# Designing a minibinder against a Eubacteriales phosphohydrolase

The surface this binder covers on a Eubacteriales phosphohydrolase is mostly helical, with some adjoining loop, and mixes hydrophobic side chains with charged ones. All structures and outcomes here are computed, and none comes from a binding experiment.

Target sequence: MDRIQKIKEDPFYKECLTLNGDRERDRLFCRHDFQHMLEVSQISYNMIAGTGSLDEFAAKEGLPGVTGASEVIFAAGLLHDIGRWRQYDTGEDHALAGAVMARPVLERAGFQKEEIKAITSAIGDHRRAGPGSSFLGRVLCLADDLSRPCGTCNVRLDCYKYEYMETIRERSRHGSLPDVG

Starting binder, 72 residues: QARNYSEATLRRREGLQRAIAANGDLEKFFAAVDEVDRESPAGPQGFDDPDTVISAAERAFSPEQLEEILRR

Computed backbone of the complex, before any changes:
Amino acid sequence: MDRIQKIKEDPFYKECLTLNGDRERDRLFCRHDFQHMLEVSQISYNMIAGTGSLDEFAAKEGLPGVTGASEVIFAAGLLHDIGRWRQYDTGEDHALAGAVMARPVLERAGFQKEEIKAITSAIGDHRRAGPGSSFLGRVLCLADDLSRPCGTCNVRLDCYKYEYMETIRERSRHGSLPDVG
Amino acid sequence: QARNYSEATLRRREGLQRAIAANGDLEKFFAAVDEVDRESPAGPQGFDDPDTVISAAERAFSPEQLEEILRR
């Protein structure tokens, strides 16, 4: 994770986070600060490592090997929203701007060309998780959704399990499902 | 904006996304999202649309697989 530390210490990266914060000063929710970037990074890593393997991920993304795969995932999460201040200022798509802006940060941190290509493609794709999007880009998109507090009605996973099981079992004690949508 | 989803639907979408993100086959899920999006009369909606997520999950995974995914 030495390269991740270099990203965190990078003066341009820090400047982008400050510029995001300046434009989001009046927001009570959905800020694009370092804590958000770190949470998206962690969720993305957990998704990839938990549901598959880093070896398969490295092969899928065209990485030179598995050794740097965790740093590729974390770098993508840490950098994915650095372009937000550009969108506020100019209307530019922050995913596309962020992909361009991430390259010099990644070069200074010592990422290889294949790794930089995977990371910048994922950043560029993270808003448009559709056909043709990279696997890492789709992971970022879903991780970003899961990091948001706006589902903050405190709906617990237990509550979901209860409703799902009740649909199948308890409410259908009489043999019919009540959902008529 | 077709955003008048019930709280139950929103909770179901979030629970499915979290369980699939933790335990599911992501390639199968993403492929199913693409299929649902391709069939959508309103055009691709992706992860933002609860019906897309729920339909994709049910397309990608059997009921037994969903139960296993939801167990953690």

The binder's first two helices and a loop make most of the contact. Each variant is built on the baseline, meaning the best design so far, and compared with it. Substitutions are always in the binder.

## The rim around target Y164

R12->L, in helix 1, lowers predicted affinity. The arginine only grazes target Y160 and Y164, whereas leucine rests against E163, Y164 and T167, and binder S55 gains a hydrogen bond to target R171. The added contacts do not explain the loss.

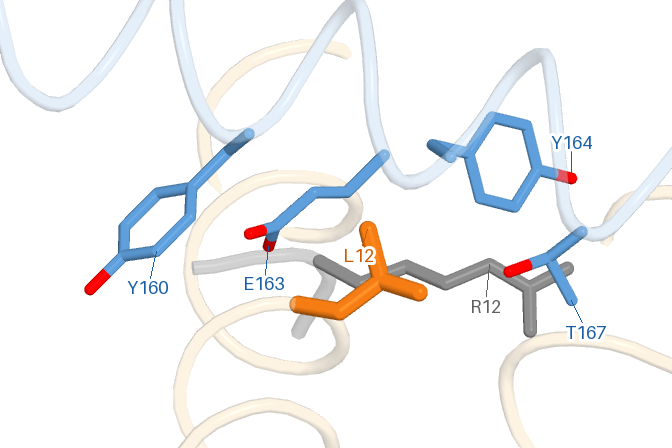
R12->L near target Y160, E163, Y164 and T167, with the old side chain gray, the new one orange and target residues blue. The close-ups each come from a single predicted structure, whose polar contacts are dashed; the discussion ignores those that don't recur across predictions.

A2->L leaves predicted affinity about the same. Alanine in this N-terminal loop has no lasting contact, and leucine reaches target Y164 to no evident benefit. The starting design remains the baseline.

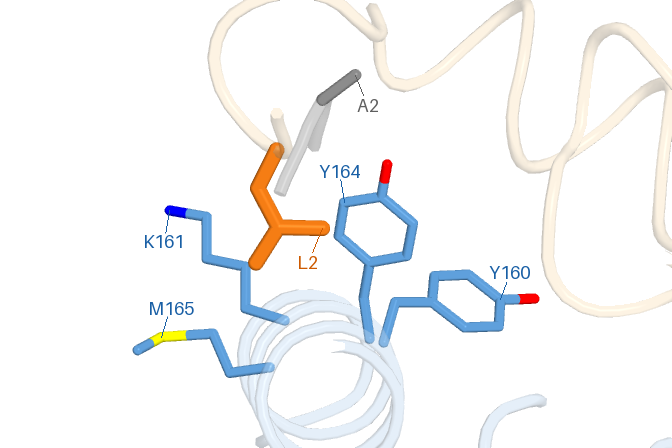
A2->L near target Y160 and Y164, with the old binder overlaid on the new pose.

## Helices 1 and 2, from target M47 to D145

With L26->R, predicted affinity is far lower. This helix 2 leucine nestles among target M47, T51 and F135, and the arginine variant has no reliable placement. A charged group is probably too costly to bury in such a greasy spot.

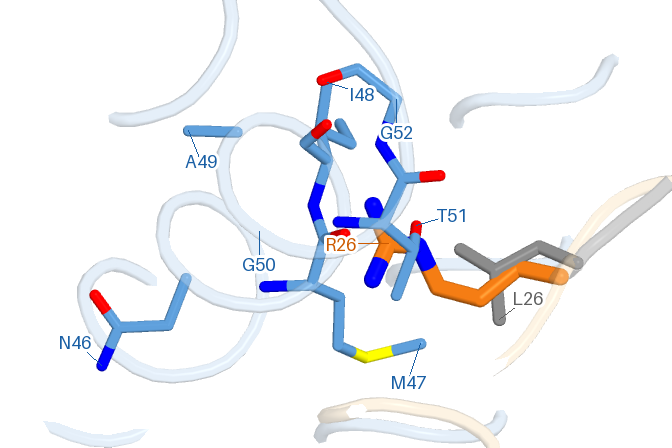
L26->R near target M47, G50 and T51, with the variant overlaid on the earlier pose.

Q17->P together with R72->Y brings a large predicted loss. Q17 lies against target L142, while the terminal R72 has no steady partner, and the variant cannot be docked with confidence. Proline disrupting helix 1 is the likelier cause, but neither substitution is tested alone.

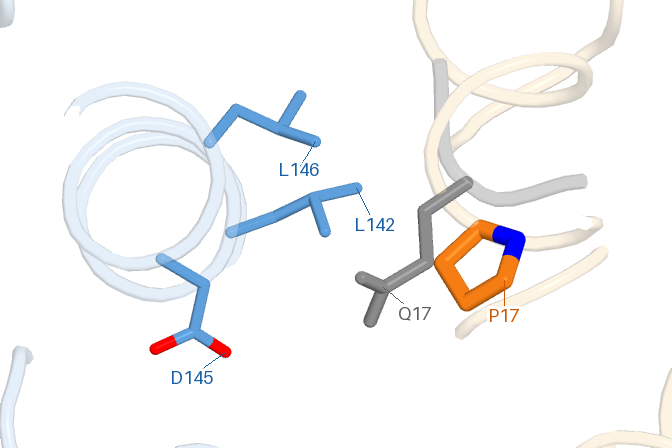
Q17->P near target L142, D145 and L146, with the variant overlaid on the earlier pose.

When A22->P is paired with P41->D, the modelled interface deteriorates. A22 brushes target G50 and T51, proline brushes only T51, and loop position 41 stays out of contact. The binder shifts, bringing its F30 against target L142 but breaking the hydrogen bond from its R18 to the backbone of target L146. Helix strain from proline is plausible, though P41->D may contribute.

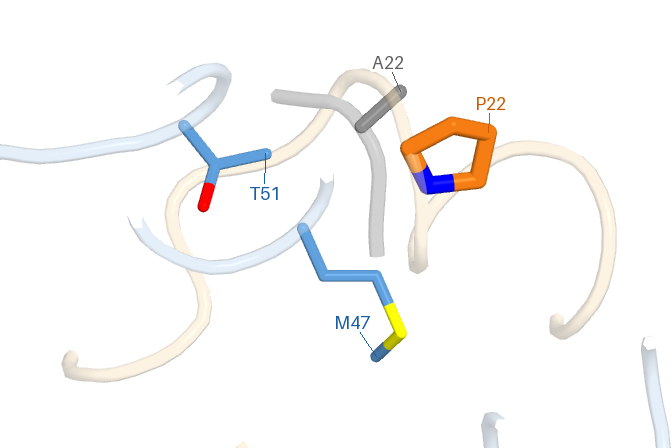
A22->P beside target M47 and T51.

Q17->K is predicted to strengthen binding. Lysine keeps the contact with target L142 and adds a salt bridge to D145, so its hydrocarbon stem and charged tip both seem useful. As the binder resettles, its E27 lies closer against target K60, and its E14 approaches the like-charged D145. This variant becomes the baseline.

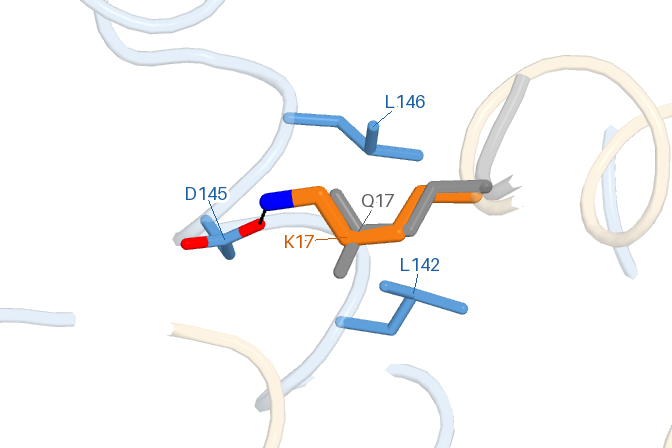
Q17->K near target L142, D145 and L146, with the old binder overlaid on the new pose.

Combining Q1->E and E14->T decreases predicted affinity. Position 1 makes no steady contact either way. Threonine removes the apparent repulsion between binder E14 and target D145, but finds no partner, and the binder moves. The contacts leave this unexplained, although threonine's modest helix propensity could matter.

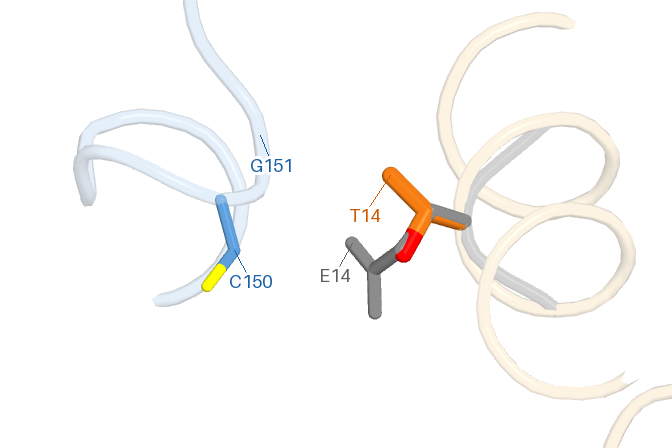
E14->T near target C150 and G151, with the old binder overlaid on the new pose.

A21->Y is predicted to weaken binding sharply. The helix 1 alanine sits against target M47, and with tyrosine no convincing complex emerges. There is probably no room for a ring where the two surfaces meet so closely.

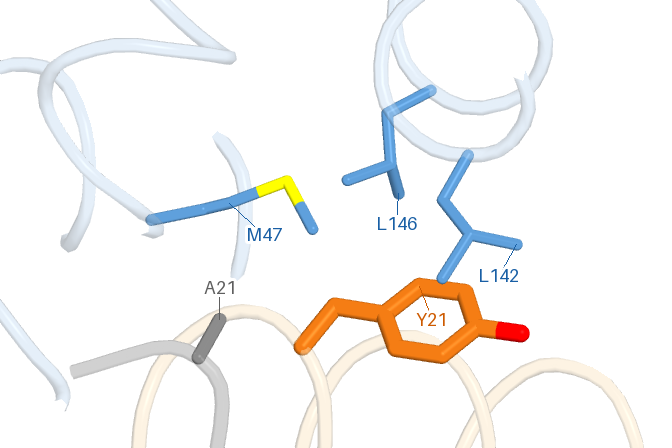
A21->Y among target M47, L142 and L146.

For R18->Q with A22->R, predicted affinity is higher. By now R18 only skims target L146, as does glutamine, and both residues at position 22 lightly touch G50 and T51. The binder shifts, but no new contact accounts for the gain or singles out either substitution. Both are carried forward.

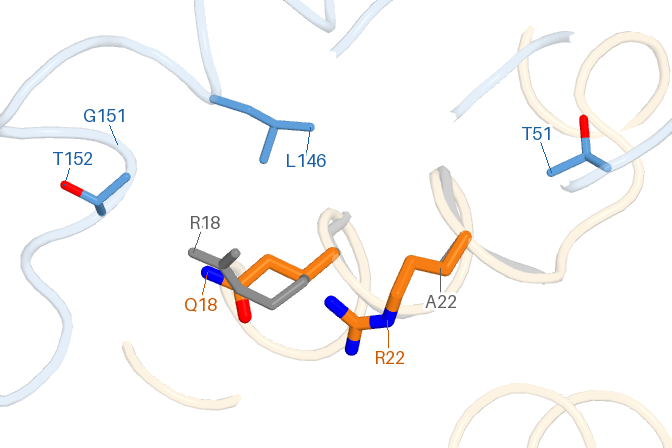
R18->Q and A22->R with target T51, L146, G151 and T152.

## The flanks of helix 1 and the outer helices

E14->L plus I20->V makes the modelled interface deteriorate badly. In this baseline, E14 rests against target G151 and N154, whereas leucine just reaches L146. Position 20 grazes target T51 with either side chain. The binder also shifts, and helix 2 loses contacts from L26 to target T51, E27 to F135 and D34 to P131.

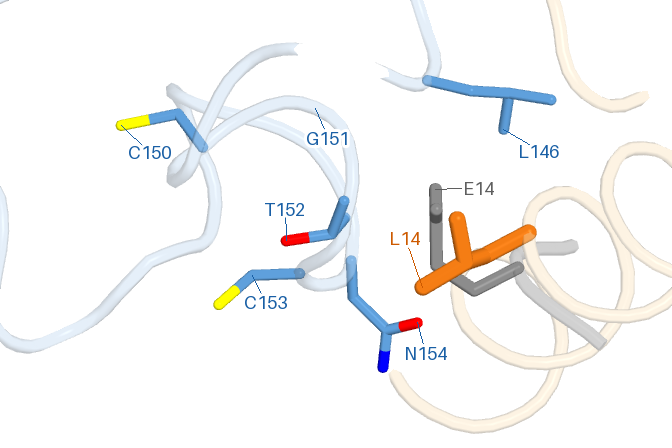
E14->L near target L146, G151 and N154.

Q65->E, in helix 4, makes no appreciable difference to predicted affinity. The binder's placement changes, but neither side chain engages the target, and the substitution is not kept.

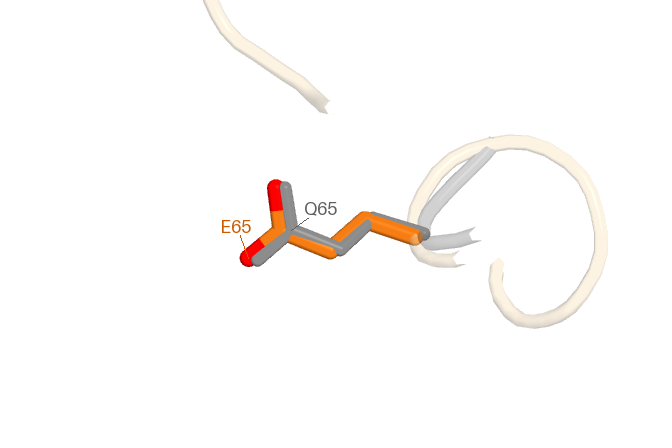
Q65->E, with the old binder overlaid on the new pose and no target residue close enough to draw.

E14->L on its own gives a predicted loss. Leucine retains target G151 but not N154. In the shifted complex, binder F47 gains contact with target A129, while binder D34 leaves target P131. Glutamate may suit this polar edge better. The loss is smaller than with I20->V included, suggesting that valine adds harm in that pair.

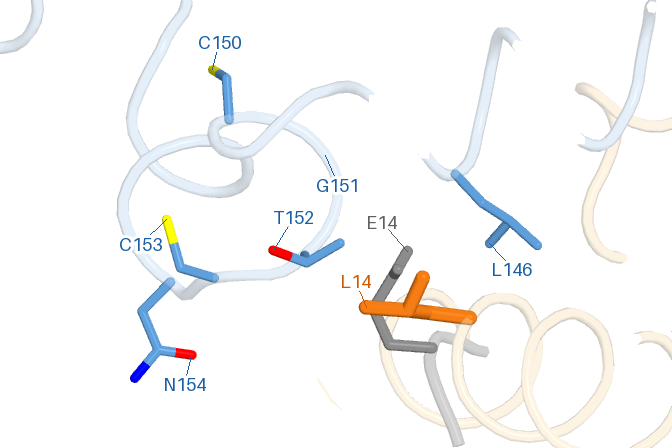
E14->L alone, near target L146, G151 and N154.

After R22->L, predicted affinity is lower. Arginine skims target G50 and T51, while leucine skims only T51 as the binder moves. Such a marginal position probably offers leucine little burial and may suit a long polar side chain better.

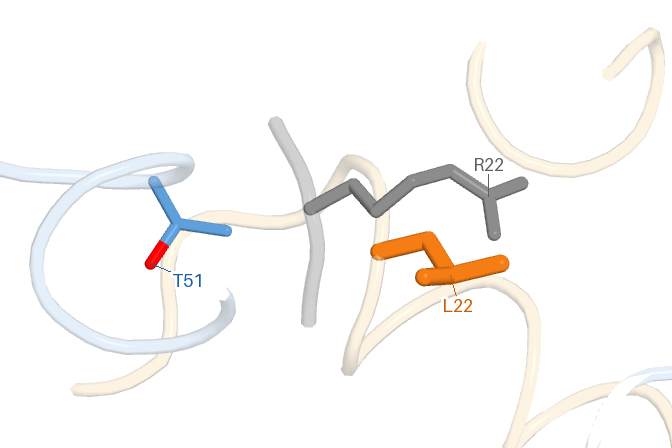
R22->L beside target T51.

S55->R, in helix 3, leaves predicted binding essentially unchanged. The binder shifts, but the longer, charged side chain finds no steady partner, just as serine has none. The baseline keeps serine.

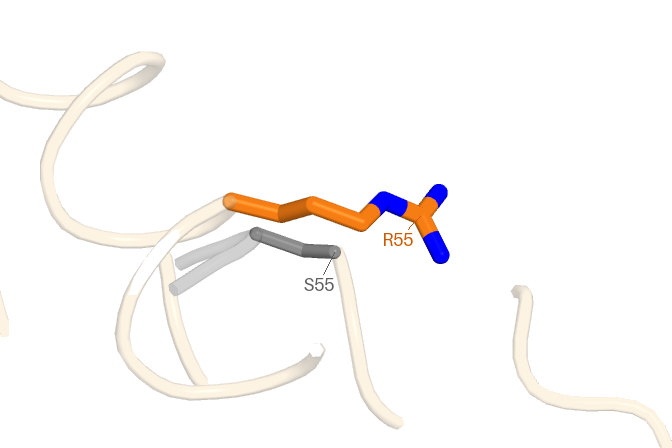
S55->R, with no target residue close enough to draw.

With R13->G, predicted affinity increases. Neither residue holds a contact with the target, so the reason is unclear. Glycine usually destabilizes a helix, but here losing bulk or charge may let the binder settle differently, and its placement does change. This is the new baseline.

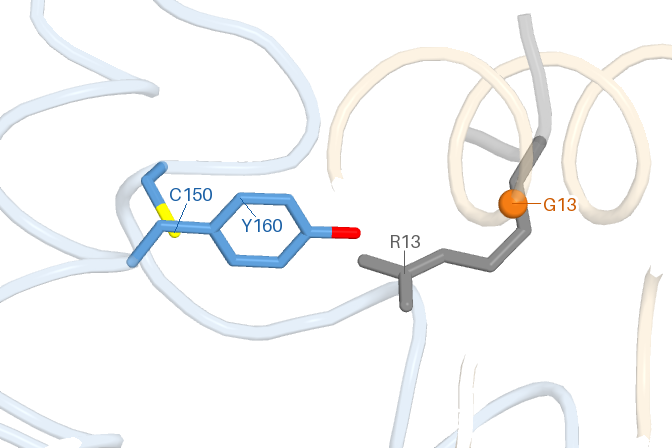
R13->G near target C150 and Y160.

## The patch around target M47 and L142

A21->Q combined with E27->M produces a steep drop in predicted affinity. A21 sits against target M47, while E27 leans on F135 and K60 and forms a salt bridge with the latter. The variant has no dependable docked position. Crowding at 21 and loss of the charge pair could each be responsible.

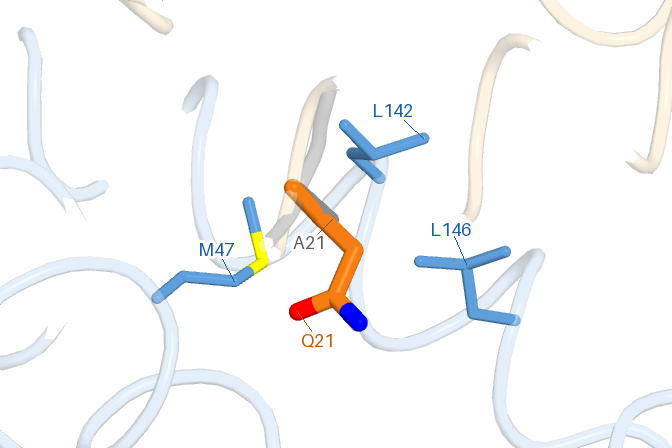
A21->Q near target M47, L142 and L146, with the variant overlaid on the earlier pose.

A21->V is predicted to weaken binding greatly. Valine keeps target M47 and also reaches L142 and L146, but the binder is displaced. As with tyrosine, the likely problem is bulk: even a small branched side chain may wedge the surfaces apart.

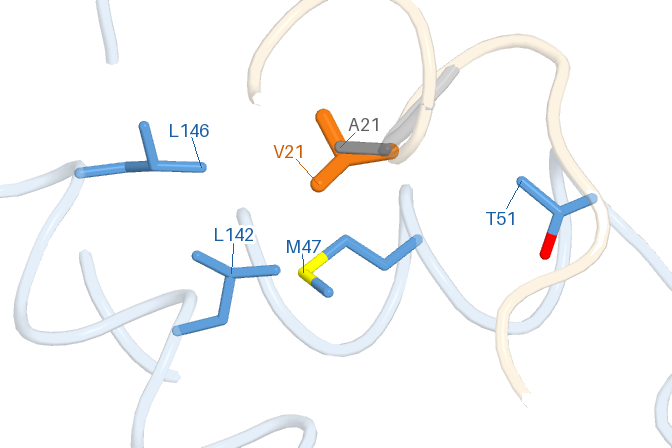
A21->V among target M47, T51, L142 and L146, with the old binder overlaid on the new pose.

F47->M decreases predicted affinity. Both side chains at this binder loop position lie against target C141 and L142. With the partners unchanged, the difference may be shape, a rigid ring covering this surface better than flexible methionine. Phenylalanine stays.

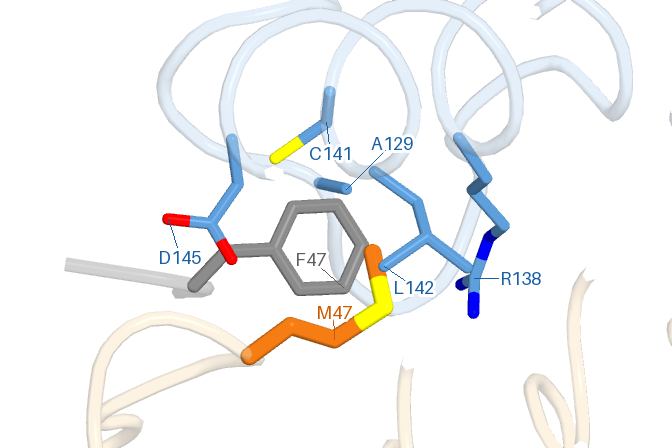
F47->M near target A129, R138, C141, L142 and D145.

## What this surface wants

The best design carries R13->G, Q17->K, R18->Q and A22->R. Its predicted affinity is far higher than the starting design's, and its interface is modelled with confidence.

Final binder: QARNYSEATLRRGEGLKQAIARNGDLEKFFAAVDEVDRESPAGPQGFDDPDTVISAAERAFSPEQLEEILRR

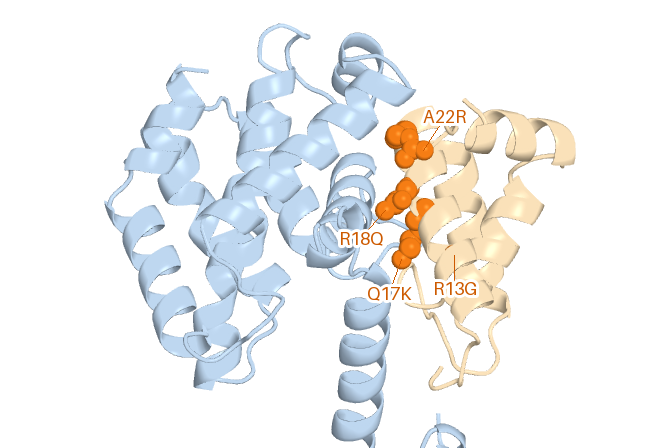
The final complex, with the target pale blue, the binder pale orange and side chains that differ from the start as orange spheres.

The predictions favor a closely fitted hydrophobic center. That means tiny binder A21 against target M47, aliphatic L26 among target M47, T51 and F135, and aromatic F47 over target C141 and L142. Binder F30 covers target F135, R138 and V139, and binder L10 meets target Y160, though neither is varied here.

Around that center, the modelled interface pairs binder K17 with target D145, E27 with K60, and D34 with R138. Only the K17 bridge is supported by a single substitution. The predictions also favor glycine at binder position 13, arginine over leucine at 22, and keeping E14 despite its proximity to target D145.

They argue against enlarging binder position 21, putting arginine at 26 and, less certainly, placing proline in helix 1. Leucine at the edges, at positions 2, 12, 14 or 22, brings no predicted gain, even where it adds contacts.